# Side-chain changes in a minibinder against a DinB-like protein

The surface covered by the binder was a patchwork of helices, strands and loops, drawn from the N-terminal segment and several more distant stretches of the target, a DinB-like domain-containing protein from the Bacteroidota/Chlorobiota group. All structures and binding outcomes described here were computed in silico rather than measured.

Target sequence: MVERPQPAEHIPYYTKYIDLVPETDVILAMSSEIVRTAEYLRSLPQSAGEKRYAPGKWSVKEVVGHMIDTERVMGQRALFFARKTPHALPGYEPDDWVNASTFGKQSMEDLISEFENVRKGHVFMFKGFGPDVWSRKGIGSGNPFTVRALAFIIVGHERHHVAILKERYA

Starting binder, 79 residues: GEFDKEKYKKVKAKFEKYYAEYEEFEEKHEDDDDDREMERAFAKYFKENPGFAYVTMKLFDLELALEEEEREREERRRR

The model could not place the starting binder reliably on the target. Each variant carried changes to the binder and was compared with its parent, the best design up to that point.

## Binder helices 2 and 3

The change p.Arg36Tyr, in helix 2, left computed binding about the same. An aromatic ring replaced a positive charge, but neither version had a dependable position on the target, and the starting design remained the parent.

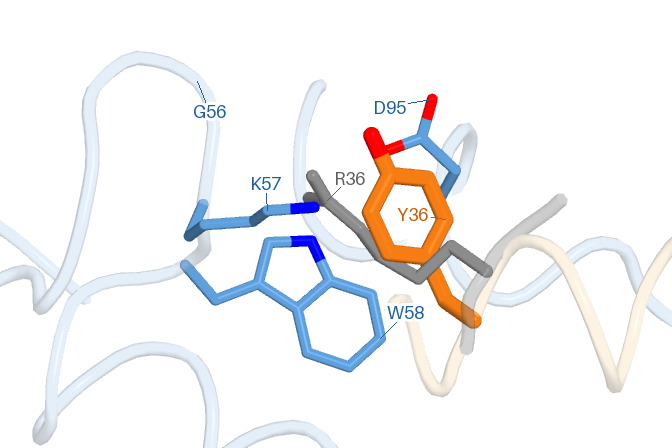
Binder p.Arg36Tyr with target Gly56, Lys57, Trp58 and Asp95, showing the old side chain in gray, the new one in orange and target residues in blue. These views use one predicted model apiece and draw its polar contacts as dashes; the text counts only contacts that most of the models share.

With p.Phe42Gln/p.Phe46Tyr, the modelled interface was essentially unchanged. Making these two helix 2 positions more polar left the placement unresolved, and the pair was not retained.

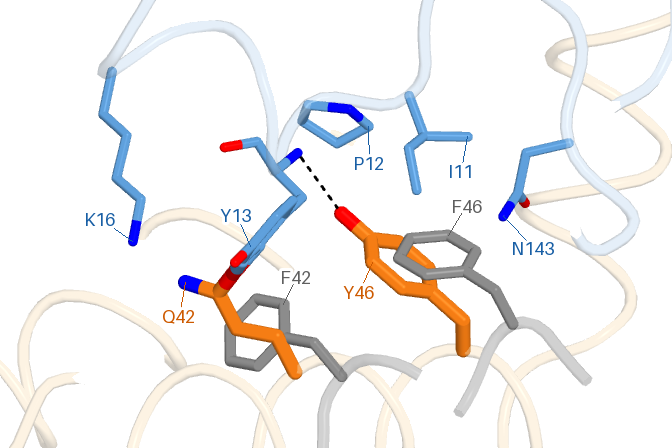
Binder p.Phe42Gln/p.Phe46Tyr with target Ile11, Pro12, Tyr13, Lys16 and Asn143.

In helix 3, p.Ala53Ser was predicted to have little effect on stability. The new hydroxyl formed hydrogen bonds with target Asn143 and the backbone of target Gly142, whereas the alanine had no reliable placement. These bonds brought no overall gain, and the parent stayed.

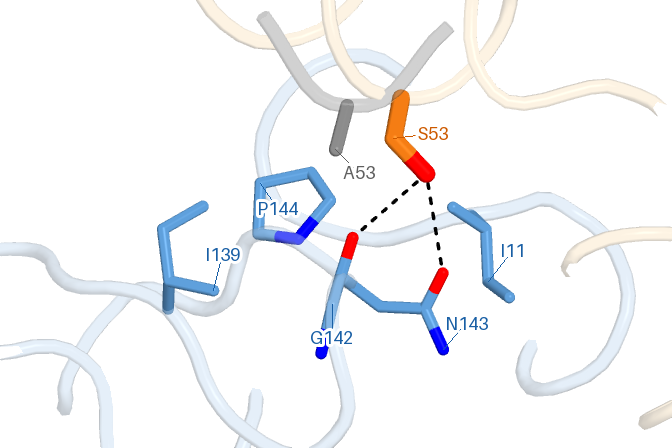
Binder p.Ala53Ser with target Ile11, Ile139, Gly142, Asn143 and Pro144.

Computed binding went down with p.Asp35Tyr/p.Thr56Lys. Both changes introduced larger side chains, removing a negative charge from helix 2 and adding a positive one to helix 3. With the docking still uncertain, no contact explained why this discarded pair did worse.

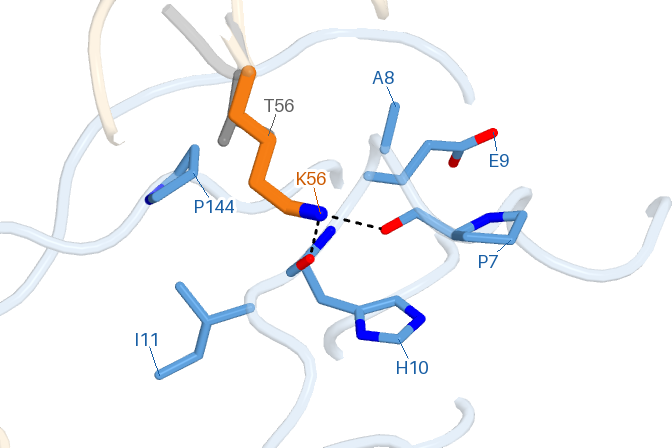
Binder p.Thr56Lys with target Pro7, Ala8, Glu9, His10, Ile11 and Pro144.

The conservative p.Asp61Glu made no appreciable difference to the prediction. It lengthened an acidic side chain in helix 3 without settling the binder's position, so aspartate was kept.

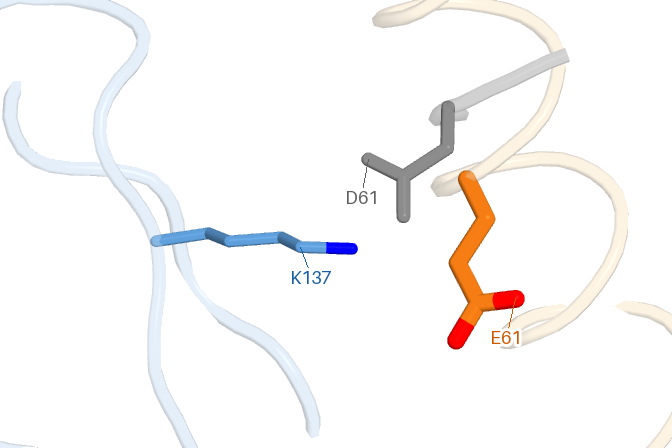
Binder p.Asp61Glu with target Lys137.

The variant p.Ala53Tyr was predicted to destabilize the complex and was rejected. A rigid ring may have been hard to fit at this helix 3 site, although the placement was too doubtful to show a clash.

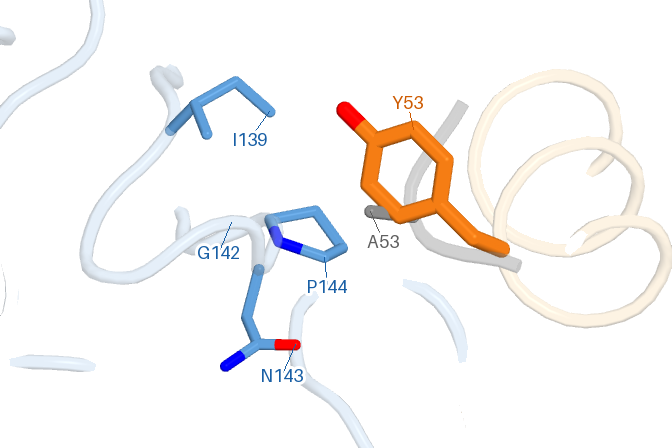
Binder p.Ala53Tyr with target Ile139, Gly142, Asn143 and Pro144.

For p.Asp34Asn/p.Phe42Tyr, computed binding held level. Neutralizing the loop before helix 2 and adding a hydroxyl to the ring at position 42 produced no trustworthy contacts, and neither change was carried forward.

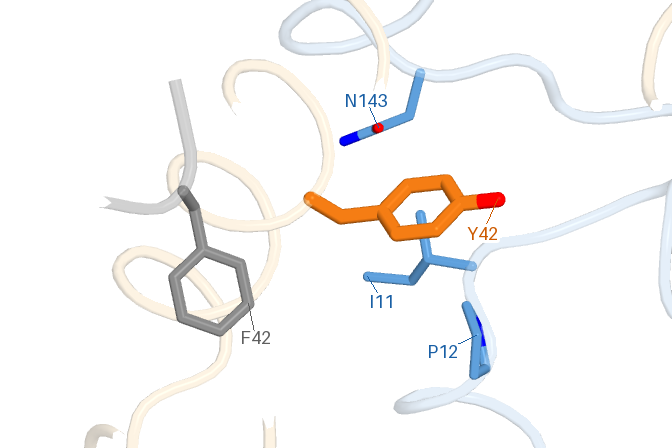
Binder p.Phe42Tyr with target Ile11, Pro12 and Asn143, the old binder being superimposed on the new pose.

The modelled interface neither improved nor deteriorated with p.Asp34Glu/p.Ala53Met. Flexible methionine may have been easier to accommodate than tyrosine, but the accompanying loop change and the unresolved docking left this tentative. The starting design was still the parent.

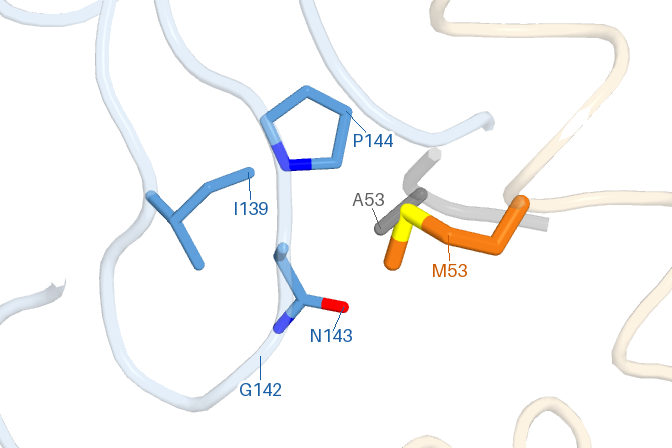
Binder p.Ala53Met with target Ile139, Gly142, Asn143 and Pro144.

## The target's N-terminal segment and the region around Pro94

With p.Glu39Phe/p.Glu67Lys, computed binding went up sharply, and the variant became the parent. The binder now had a well-defined position. In helix 2, Phe39 lay against target Tyr13 and Pro94, whose rings offer a natural surface for an aromatic side chain and little for a carboxylate. In helix 3, Lys67 formed a salt bridge with target Glu3, which the original glutamate would be expected to repel. Both contacts made chemical sense, but their contributions were not separated.

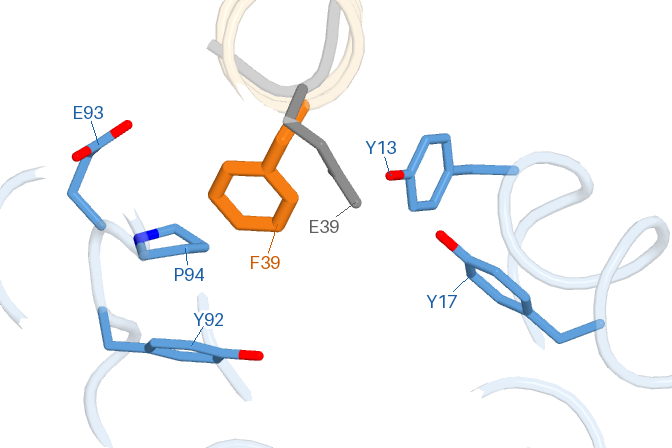
Binder p.Glu39Phe with target Tyr13, Tyr17, Tyr92, Glu93 and Pro94.

The pair p.Phe15Ile/p.Arg36Phe was predicted to destabilize the complex severely, and was dropped. In the parent, Phe15 of helix 1 rested on target Pro7 and Ala8. Binder Arg36 formed a salt bridge with target Asp95, hydrogen-bonded to the Gly56 backbone and lay against Trp58, despite the like charge of nearby target Lys57. Phenylalanine could supply neither polar interaction, and the variant lost its defined placement. Either change could have been responsible. The earlier tolerance of tyrosine at position 36 said little, since that parent had no settled interface to lose.

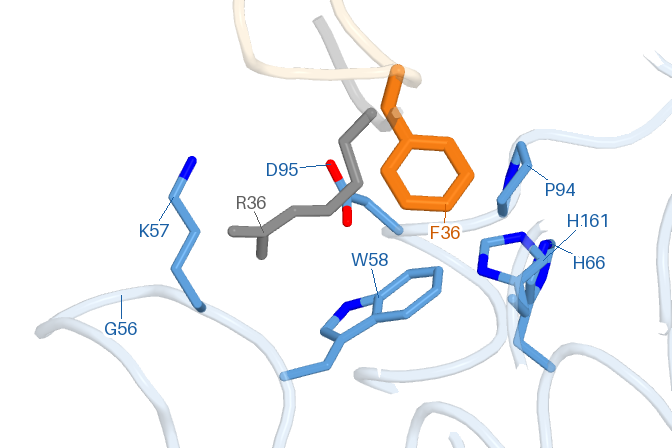
Binder p.Arg36Phe with target Gly56, Lys57, Trp58, Pro94 and Asp95.

The modelled interface deteriorated markedly with p.Tyr22Ile/p.Glu63Asn, so the parent stayed. Isoleucine in helix 1 still met target Pro12, as tyrosine had, and position 63 in helix 3 only grazed target Ala8 in either form. Elsewhere, binder Phe46 and Phe52 both lost contact with Pro12, while Phe52 reached target Ile11 and binder Asp35 paired with target Lys16. Disruption of the aromatic cluster around the proline was a plausible cause, though it could not be assigned to one change.

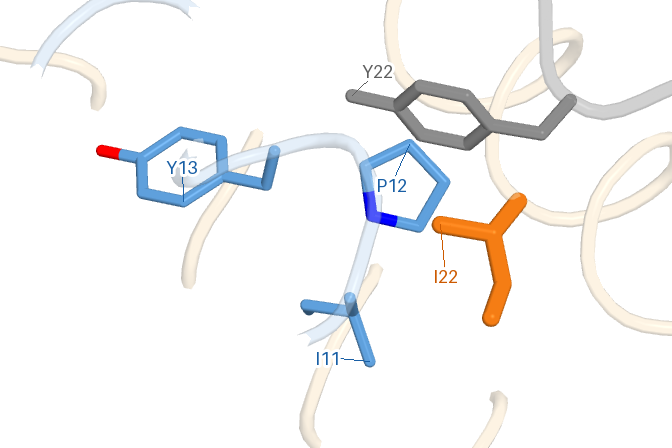
Binder p.Tyr22Ile with target Ile11, Pro12 and Tyr13.

## The target's strands and neighbouring loops

Made again on the current parent, p.Ala53Ser improved the modelled interface and was adopted. Alanine had only brushed target Gly142, Asn143 and Pro144, whereas serine hydrogen-bonded to Asn143. A small polar side chain suited this close approach to the strand. The same change had been neutral in the starting design, suggesting that the bond helped only once the rest of the binder was seated.

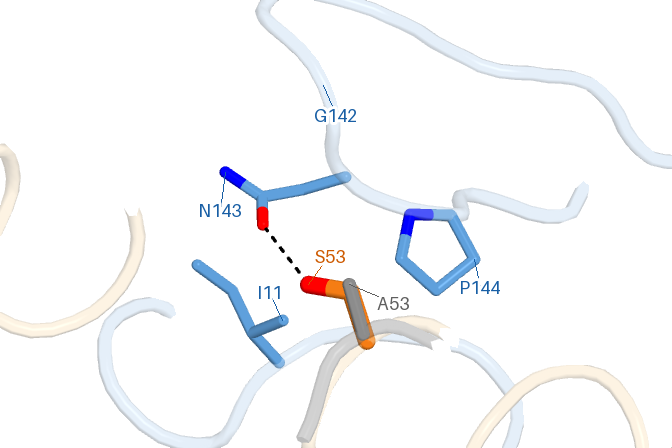
Binder p.Ala53Ser with target Ile11, Gly142, Asn143 and Pro144.

Computed binding went down steeply with p.Asp34Asn/p.Met57Leu, which was rejected. Binder Asp34 had formed a salt bridge with target Lys57, but asparagine hardly reached it. In helix 3, Met57 had spanned target Lys137, Ile139 and Pro144, and the shorter, branched leucine kept only Ile139 and Pro144. Binder Arg40 also lost its salt bridge with target Glu93, and Ser53 its hydrogen bond. Relief of the like-charge contact between binder Arg36 and target Lys57 evidently did not compensate. As with position 36, the earlier neutral result involving Asn34 had come without a defined interface.

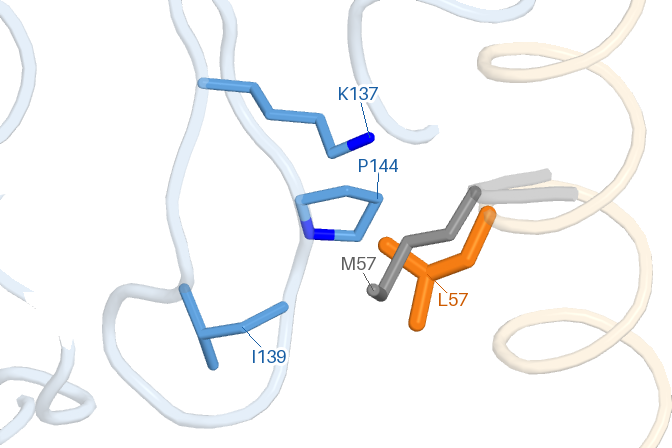
Binder p.Met57Leu with target Lys137, Ile139 and Pro144.

The single change p.Ala43Gln was predicted to stabilize the complex, giving a new parent. This helix 2 alanine had made no persistent contact, but the longer glutamine hydrogen-bonded to target Ser141. Binder Met38 also came against target Tyr13, and Phe46 against target Asn143, while the bridge from Arg40 to target Glu93 was lost. The gain may therefore have reflected both the new bond and a resettling of the helix.

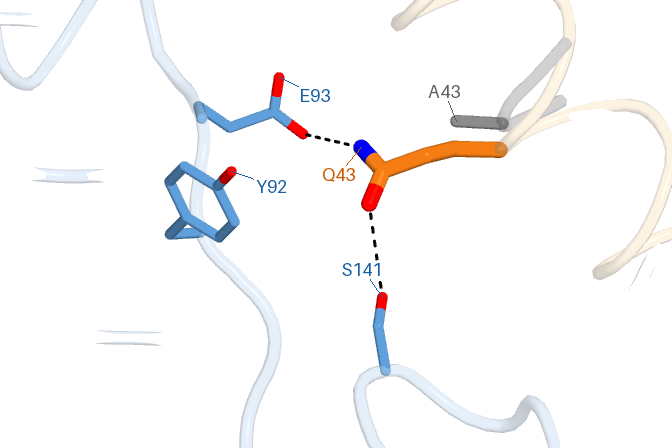
Binder p.Ala43Gln with target Tyr92, Glu93 and Ser141.

## Around target Asp95, Ala8 and Lys137

Under p.Arg36Ala/p.Leu59Gly, the modelled interface deteriorated drastically, and the parent was kept. Alanine could not reproduce the arginine's contacts with target Gly56, Trp58 and Asp95. Glycine removed the side chain that had covered target Ala8, and may also have loosened helix 3. The binder's position became uncertain again. This strengthened the case for Arg36, although each removal of it from a seated binder had come with another change.

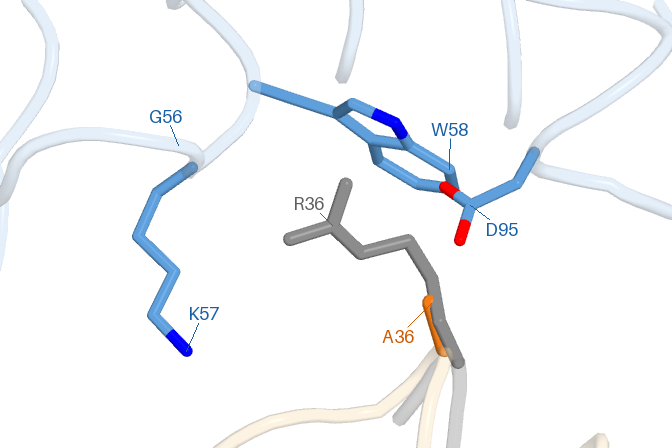
Binder p.Arg36Ala with target Gly56, Lys57, Trp58 and Asp95.

With p.Phe42Val/p.Phe60Asp, computed binding went up, and both changes were retained. Binder Phe42 had touched target Ile11, Tyr13 and Tyr14; valine kept only Tyr13, with which binder Met38 lost contact. In helix 3, Phe60 had lain across a largely polar patch of target Ala8, Glu9, Ser135, Lys137 and Thr146. Aspartate stayed against Ala8 and formed a salt bridge with Lys137, though close to the like-charged Glu9. Charge pairing may have suited this patch better than a ring, but neither change was tested alone.

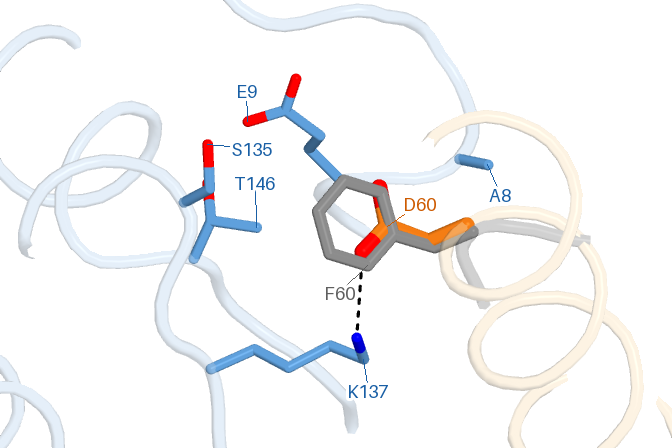
Binder p.Phe60Asp with target Ala8, Glu9, Ser135, Lys137 and Thr146.

## The assembled interface

The best design overall carried p.Glu39Phe/p.Phe42Val/p.Ala43Gln/p.Ala53Ser/p.Phe60Asp/p.Glu67Lys. Its computed binding was far above that of the starting binder, and its interface was modelled with confidence.

Final binder: GEFDKEKYKKVKAKFEKYYAEYEEFEEKHEDDDDDREMFRAVQKYFKENPGFSYVTMKLDDLELALKEEEREREERRRR

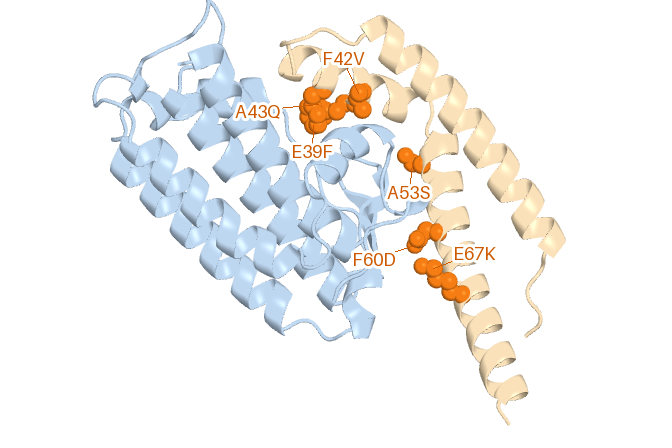
The whole final complex, with the target in pale blue, the binder in pale orange and side chains that differ from the start as orange spheres.

The predictions favored a nonpolar centre over the target's N-terminal segment. Binder Phe15 and Leu59 covered target Ala8; Tyr19, Tyr22, Phe46 and Phe52 surrounded target Pro12; and Phe39 joined target Tyr13 to Pro94. Valine sufficed at position 42. Along the target's strands, the models favored a long, flexible Met57 and a small hydroxyl at position 53, bonded to target Gly142 and Asn143. Glutamine was preferred to alanine at position 43, although its bond to target Ser141 did not persist in the final model.

Around this centre, the predictions favored complementary charge. Basic binder residues faced target acids: Arg36 with Asp95, Arg40 with Glu93 and Asp95, and Lys67 with Glu3. Acidic ones faced target bases: Asp33 with Lys57 and Arg168, and Asp60 and Asp61 with Lys137. Several of these contacts were never tested, and most others only in pairs of changes. With that caution, the predictions argued against acids at positions 39 and 67, tyrosine at 53, shorter side chains at 15, 22, 57 and 59, and loss of charge at 34 or 36.